Scientist: The target is a LexA repressor DNA-binding domain-containing protein from Brucella: MTSTTRRQKQAYDFIRSFIDKEGYGPSYQEIGDALGIVSRSSIHRLVHGLKERGLIELIPNRARCIALKFDAAYHLRRVLSAIDGSPVSDNEAVQEAARYLAEAA

The starting nanobody, numbered sequentially along its chain, is: QVQLVESGGGLVRTGGSLRLSCAASGSIFSLYPTKWYRQAPGLQREWIATIYPVNEPKYASSVEGRFTGSRENEETVYLYLNNLEPEDTAVYYCEVYSRSRDVSYWGQGTQVTVSS

The predicted pose of the binder on its target:
Amino acid sequence: MTSTTRRQKQAYDFIRSFIDKEGYGPSYQEIGDALGIVSRSSIHRLVHGLKERGLIELIPNRARCIALKFDAAYHLRRVLSAIDGSPVSDNEAVQEAARYLAEAA
Amino acid sequence: QVQLVESGGGLVRTGGSLRLSCAASGSIFSLYPTKWYRQAPGLQREWIATIYPVNEPKYASSVEGRFTGSRENEETVYLYLNNLEPEDTAVYYCEVYSRSRDVSYWGQGTQVTVSS
Repeated sequence: MTSTTRRQKQAYDFIRSFIDKEGYGPSYQEIGDALGIVSRSSIHRLVHGLKERGLIELIPNRARCIALKFDAAYHLRRVLSAIDGSPVSDNEAVQEAARYLAEAA
Repeated sequence: QVQLVESGGGLVRTGGSLRLSCAASGSIFSLYPTKWYRQAPGLQREWIATIYPVNEPKYASSVEGRFTGSRENEETVYLYLNNLEPEDTAVYYCEVYSRSRDVSYWGQGTQVTVSS
């Protein structure tokens, strides 16, 4: 369970960085290359898991179908990450938001 | 448009160590795997290591346990060569293949010479 979550985070962070630097989404093969995963089914499962968690969307009929999902949860993750380790992170509202994101995953 | 530059080669004695560097402008190492190759005189180029943006490196059996690769940052990758033997004498190259651009980027190579 922990390693699956870590691999999904790694894939998501890579997808975000790739889009930021290249301006378009990576292909499934490029994700596999970056993570050192050779199994096509494993790469597909990983990408599908990110979609199910609401972290990405797959735009139909596009060769490069992977896009970031810029919704409220996306922005909330950024806020929670920015305050991690500070006294504000102990606030009940912050903890409730973190639980919401964990359950939505 | 990306240019790779290897450095850090030199002359060392058997059992010595070197750190090779592969440098590039841009963020290519954070997006694409970097492969290390070497070529001894009269021999074919030999793959020796792959350094992935995210996963652990992989090594050829001939160097596993002695060589260690790592990505320092977005512009630099290292290959640490330990317990060097005369058979490791070669020109060492780094290469990056960009699938999105369908282009391989190669460095000019750095000479490693291991004396008895």

Colleague: Every structure and outcome here is a computer prediction, untested by experiment.

Scientist: What does S27→Q/S30→W/V54→W do to the binder?

Colleague: It ranks far lower than the starting design, which remains our baseline. Originally, S27 and S30 meet target K21, while V54 nestles against target Q10, F14, A34 and L35. The mutant has no reliable placement. Two tryptophans may be too bulky, but no single mutation can be blamed.

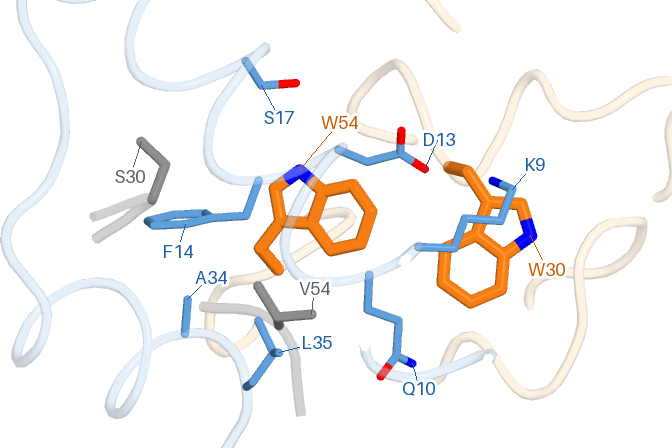
V54→W and S30→W, old side chains gray and new ones orange, with target residues including Q10, F14 and A34 in blue. Throughout, dashed lines are the polar contacts of just the one model drawn; the discussion ignores those that don't recur across predictions.

Scientist: How about P53→L/V54→F/E56→D?

Colleague: That is a much poorer predicted binder. In the baseline's CDR2, P53 and V54 both touch target A34, while E56 has no steady partner. The model cannot settle on a binding arrangement afterward, so the contacts don't identify the cause.

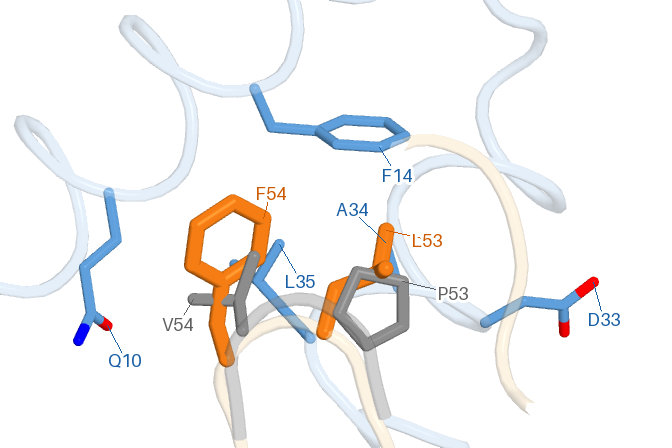
V54→F and P53→L, overlaid on the baseline pose near target F14, A34 and L35.

Scientist: And S30→Q/Y32→K/S100→W?

Colleague: It is expected to reduce affinity sharply. The original side chains hydrogen-bond to target K21, E22 and Y24, respectively, and Y32 also leans on target F18. The new pose is uncertain, perhaps because three polar contacts are disturbed together.

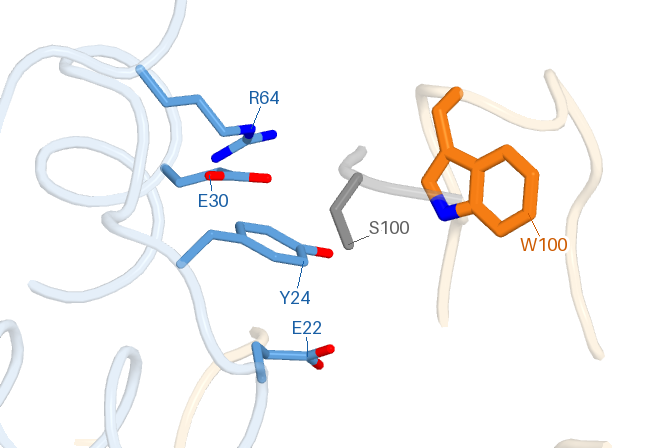
S100→W, overlaid on the baseline pose beside target E22, Y24, E30 and R64.

Scientist: What happens with L31→Y alone?

Colleague: The design is far less likely to bind, by the model. L31, in CDR1, fits against target F18, K21 and E22, whereas tyrosine leaves no dependable pose. I infer that this spot suits a compact hydrophobic side chain better than a long aromatic one.

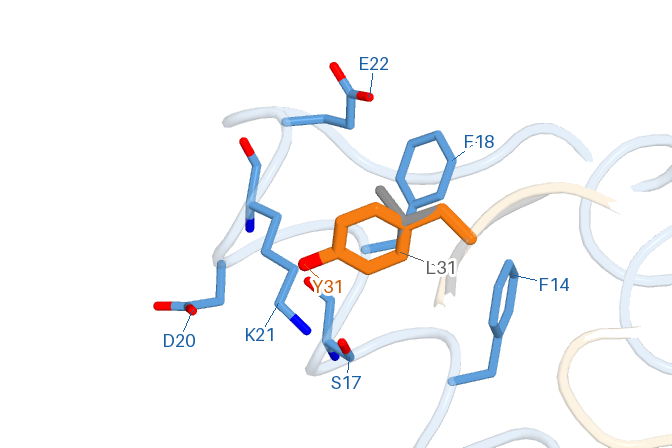
L31→Y, superimposed on the baseline pose among target F18, K21 and E22.

Scientist: What about S100→A, in CDR3?

Colleague: It is predicted to be harmless, with no real gain, so the baseline stays. Serine hydrogen-bonds to target Y24 and, through its backbone, E30. Alanine only grazes these and R64, and binder R101 loses its salt bridge to target E22. Those interactions appear dispensable.

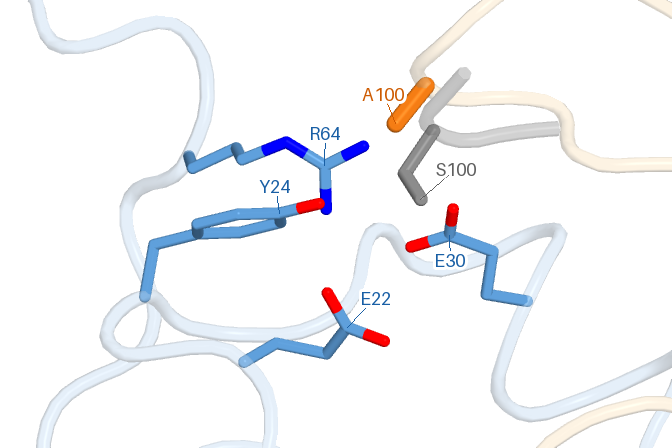
S100→A with target E22, Y24, E30 and R64.

Scientist: How does S27→R/L31→F/Y52→N fare?

Colleague: It ranks far lower. S27 and L31 originally rest against target K21, and Y52 against target G36, but the mutant cannot be placed with confidence. A ring at 31 or a positive charge near K21 could be responsible.

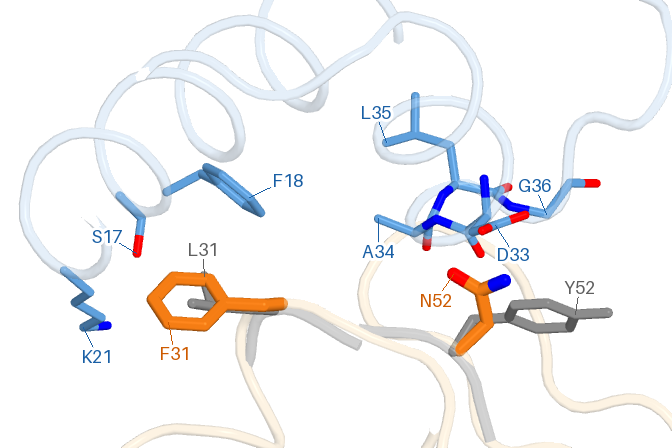
L31→F and Y52→N, overlaid on the baseline pose near target F18, K21 and G36.

Scientist: And L31→H/P53→V/N55→K?

Colleague: Predicted affinity falls steeply. Besides replacing the leucine and proline that pack against the target, this removes N55, which hydrogen-bonds to the backbone of target L35. With no trustworthy new pose, the three effects can't be separated.

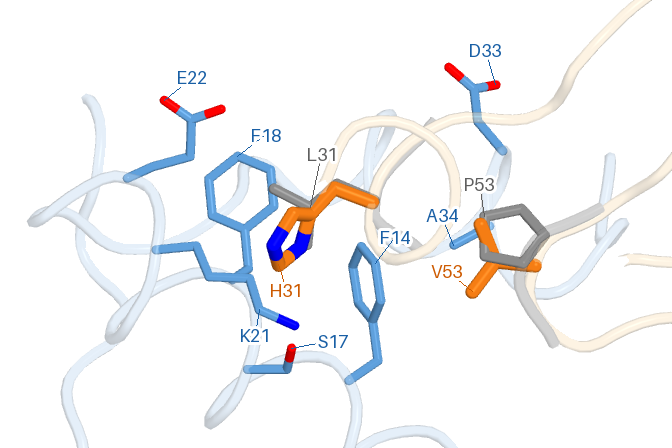
L31→H and P53→V, superimposed on the baseline pose near target F18, K21 and A34.

Scientist: What comes of Y52→V/R99→K/R101→Y?

Colleague: A much poorer predicted binder. Baseline R99 and R101 form salt bridges with target D33 and E22. Lysine keeps the charge with less reach, tyrosine drops it, and valine removes the ring beside target G36. Any of these might matter, as the new geometry is unresolved.

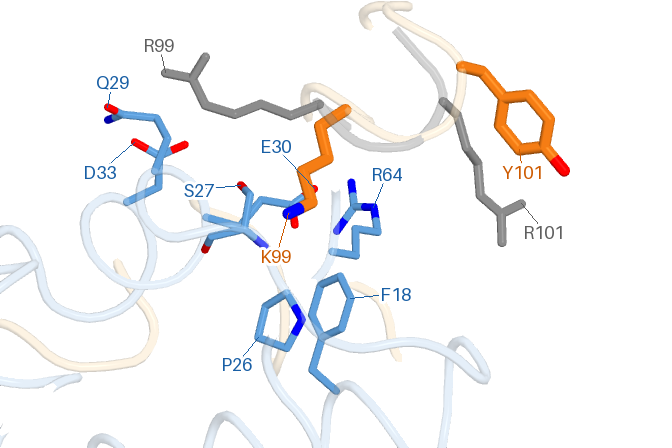
R99→K and R101→Y, overlaid on the baseline pose near target Q29, E30, D33 and R64.

Scientist: What does R99→N do by itself?

Colleague: It ranks lower. Arginine lies along target Q29 and E30 and pairs with D33. Short, neutral asparagine may engage this acidic patch less well, though its placement is too uncertain to tell.

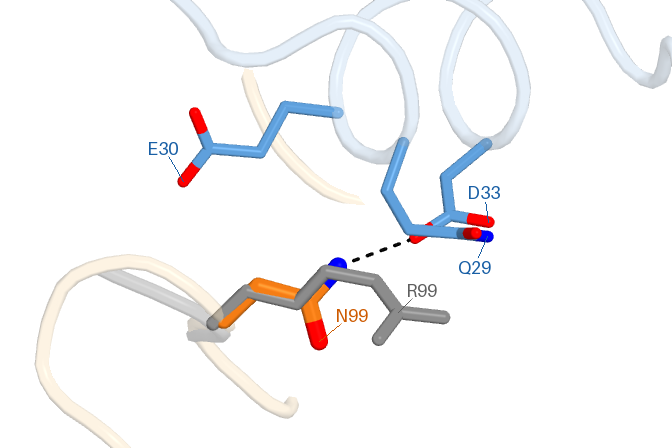
R99→N with target Q29, E30 and D33.

Scientist: And P53→Q?

Colleague: That is predicted to be very harmful. Proline sits against target A34, and with glutamine no convincing complex emerges. Proline restricts the backbone, so it may hold CDR2 in a shape that fits.

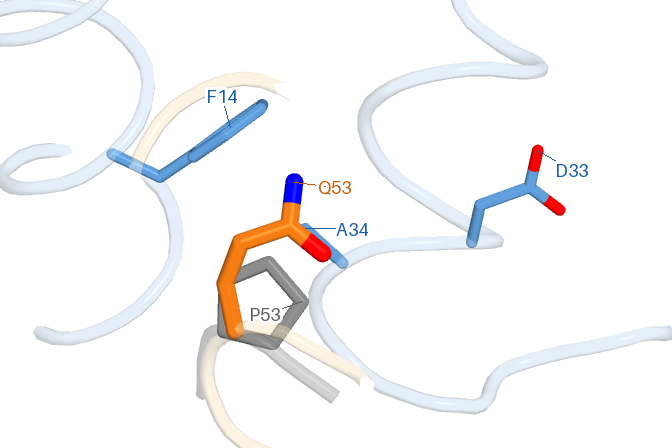
P53→Q beside target F14, D33 and A34.

Scientist: How about R99→T?

Colleague: It ranks about level with the baseline and isn't kept. The salt bridge to target D33 goes, but threonine touches and hydrogen-bonds to target E30, while binder N55 gains a backbone hydrogen bond with target A34. These contacts plausibly compensate.

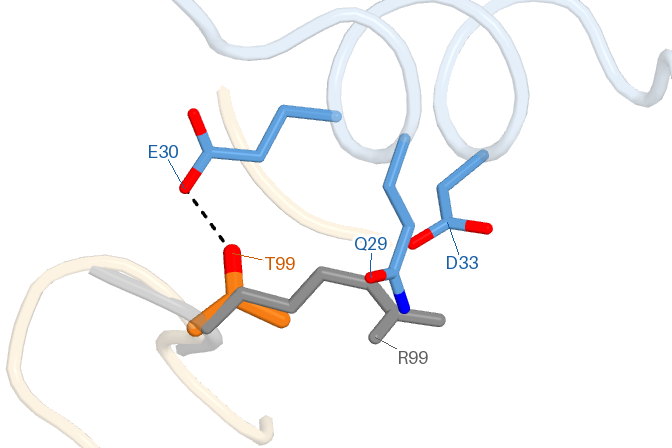
R99→T beside target Q29, E30 and D33.

Scientist: What about P33→H/S100→R/R101→N?

Colleague: Binding becomes far less likely, by the model. The original residues contact target D33, Y24 and E22, respectively, and their replacements have no reliable pose. Since S100→A tolerates losing contacts at 100 and 101, I suspect the added bulk or the missing proline.

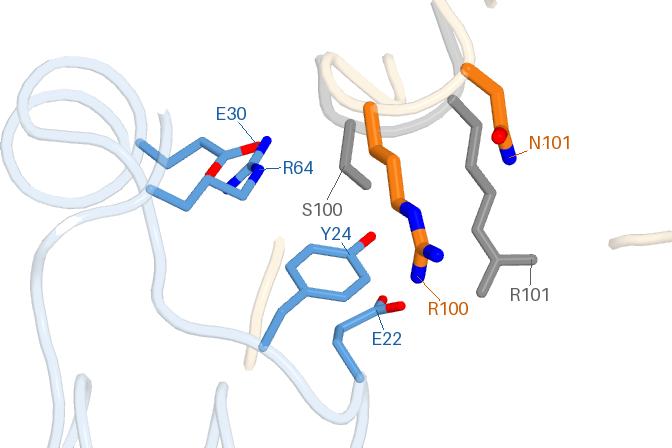
S100→R and R101→N, overlaid on the baseline pose near target E22, Y24 and R64.

Scientist: What does V54→F do alone?

Colleague: It is expected to enhance affinity greatly, and becomes the baseline. Phenylalanine keeps valine's packing against target Q10, F14, A34 and L35 and its backbone hydrogen bond with A34, adding one from its backbone to target R7. Binder L31 trades target E22 for F14 and S17, while binder S100 loses some contact. The ring probably fills this largely hydrophobic patch more fully. That also points to P53→L or E56→D as the trouble in the earlier combination.

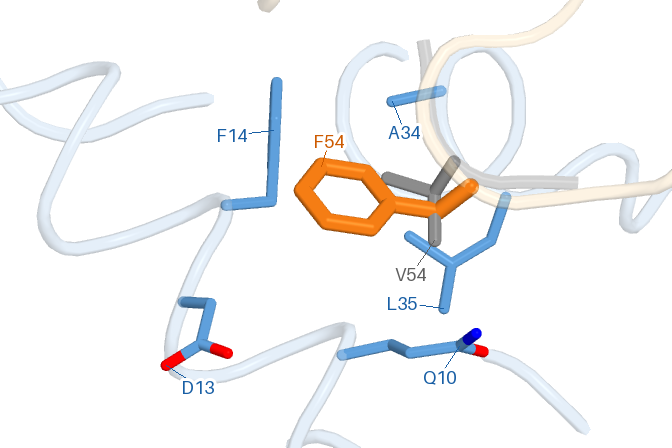
V54→F among target Q10, F14, A34 and L35.

Scientist: From there, what about R99→M?

Colleague: It ranks far lower. Methionine still lies along target Q29 and E30 but loses the salt bridge to D33, and contacts gained by binder N55, S100 and R101 don't make up for it. Unlike threonine, it forms no substitute hydrogen bond, suggesting this acidic patch prefers a well-placed polar partner.

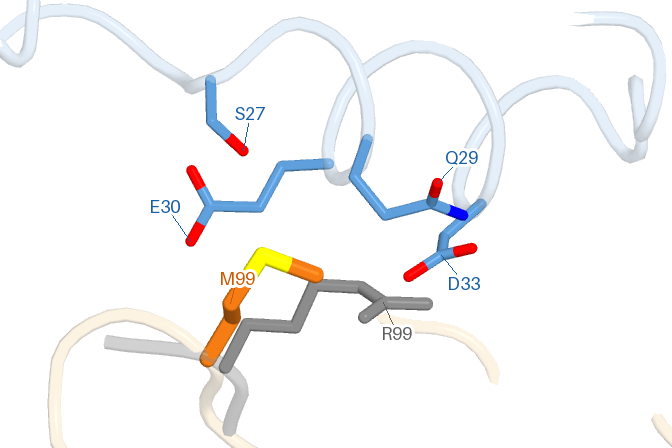
R99→M with target S27, Q29, E30 and D33.

Scientist: And F54→Y/S100→A/V103→T?

Colleague: This is a better predicted binder, so all three mutations join the baseline. Y54 preserves phenylalanine's contacts, A100 gives up the hydrogen bond to target Y24, and position 103 has no steady target contact either way. The contacts don't explain the gain, and no one mutation can take the credit.

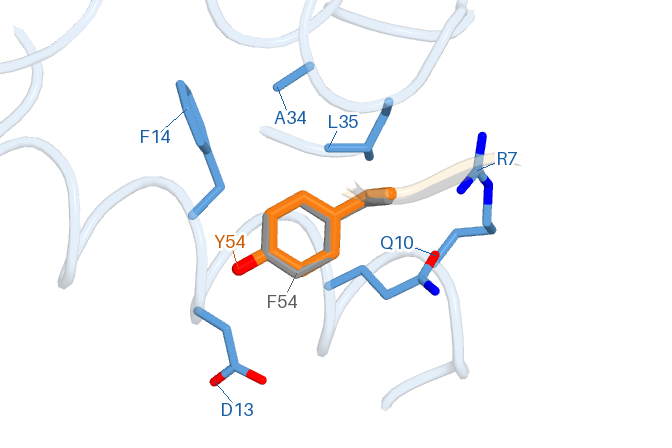
F54→Y with target R7, Q10, F14, A34 and L35.

Scientist: What happens with P33→Y?

Colleague: It is expected to reduce affinity substantially. Tyrosine touches target D33 as proline does, but binder S30 and E74 lose their hydrogen bond and salt bridge to target K21, and binder Y32 comes off target F18. Proline may be keeping CDR1 aligned with that helix.

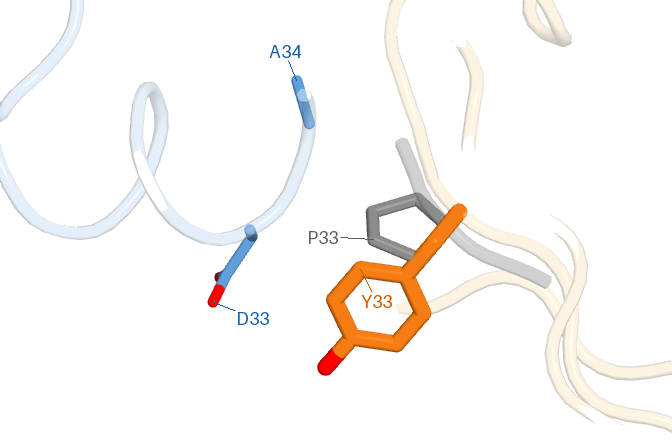
P33→Y beside target D33 and A34.

Scientist: How does S30→K/Y52→F/P53→L fare?

Colleague: It ranks far below the baseline. F52 still meets target G36, and L53 keeps target A34, adding a backbone hydrogen bond there and contact with F14. But K30 replaces a hydrogen bond to target K21 with a neighboring positive charge, and framework E74 loses its salt bridge to that lysine. Repulsion is a plausible cause, as is losing the proline.

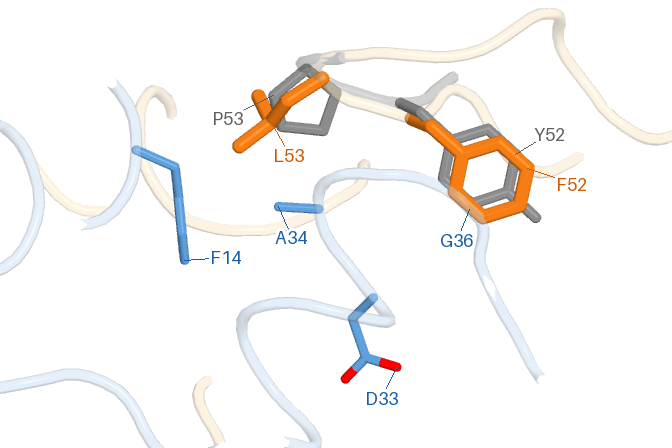
Y52→F and P53→L near target F14, D33, A34 and G36.

Scientist: Which design is best overall?

Colleague: The one carrying V54→Y/S100→A/V103→T. It ranks far higher than the start, with a moderately confident predicted interface. Its sequence is: QVQLVESGGGLVRTGGSLRLSCAASGSIFSLYPTKWYRQAPGLQREWIATIYPYNEPKYASSVEGRFTGSRENEETVYLYLNNLEPEDTAVYYCEVYSRARDTSYWGQGTQVTVSS

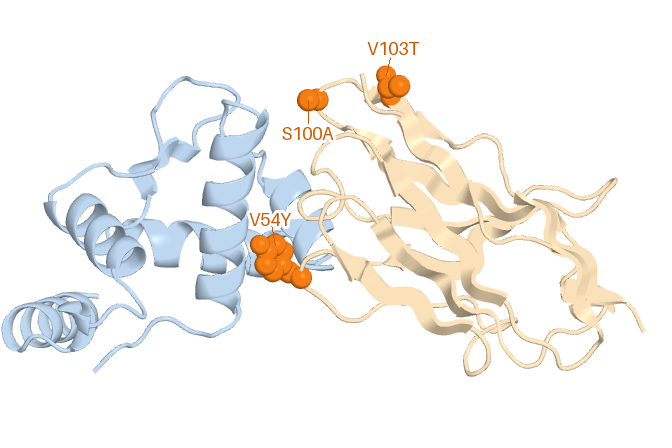
The whole final complex, target pale blue and binder pale orange, with side chains that differ from the start as orange spheres.

Scientist: So what does this target want from a binder?

Colleague: The predictions favor phenylalanine or tyrosine at binder position 54, against target Q10, F14, A34 and L35. They favor leucine at 31 and the retained Y32 beside target F18, prolines at 33 and 53, and S30 and E74 as polar and acidic partners for target K21. At 99, arginine suits the target's acidic E30 and D33; threonine is comparable in the starting design, while asparagine and methionine fall short. Position 100 can do without its hydroxyl.

They argue against replacing either proline or putting a ring at 31, and, more tentatively, against positive charge near target K21 or bulk at 100, since those appear only alongside other mutations.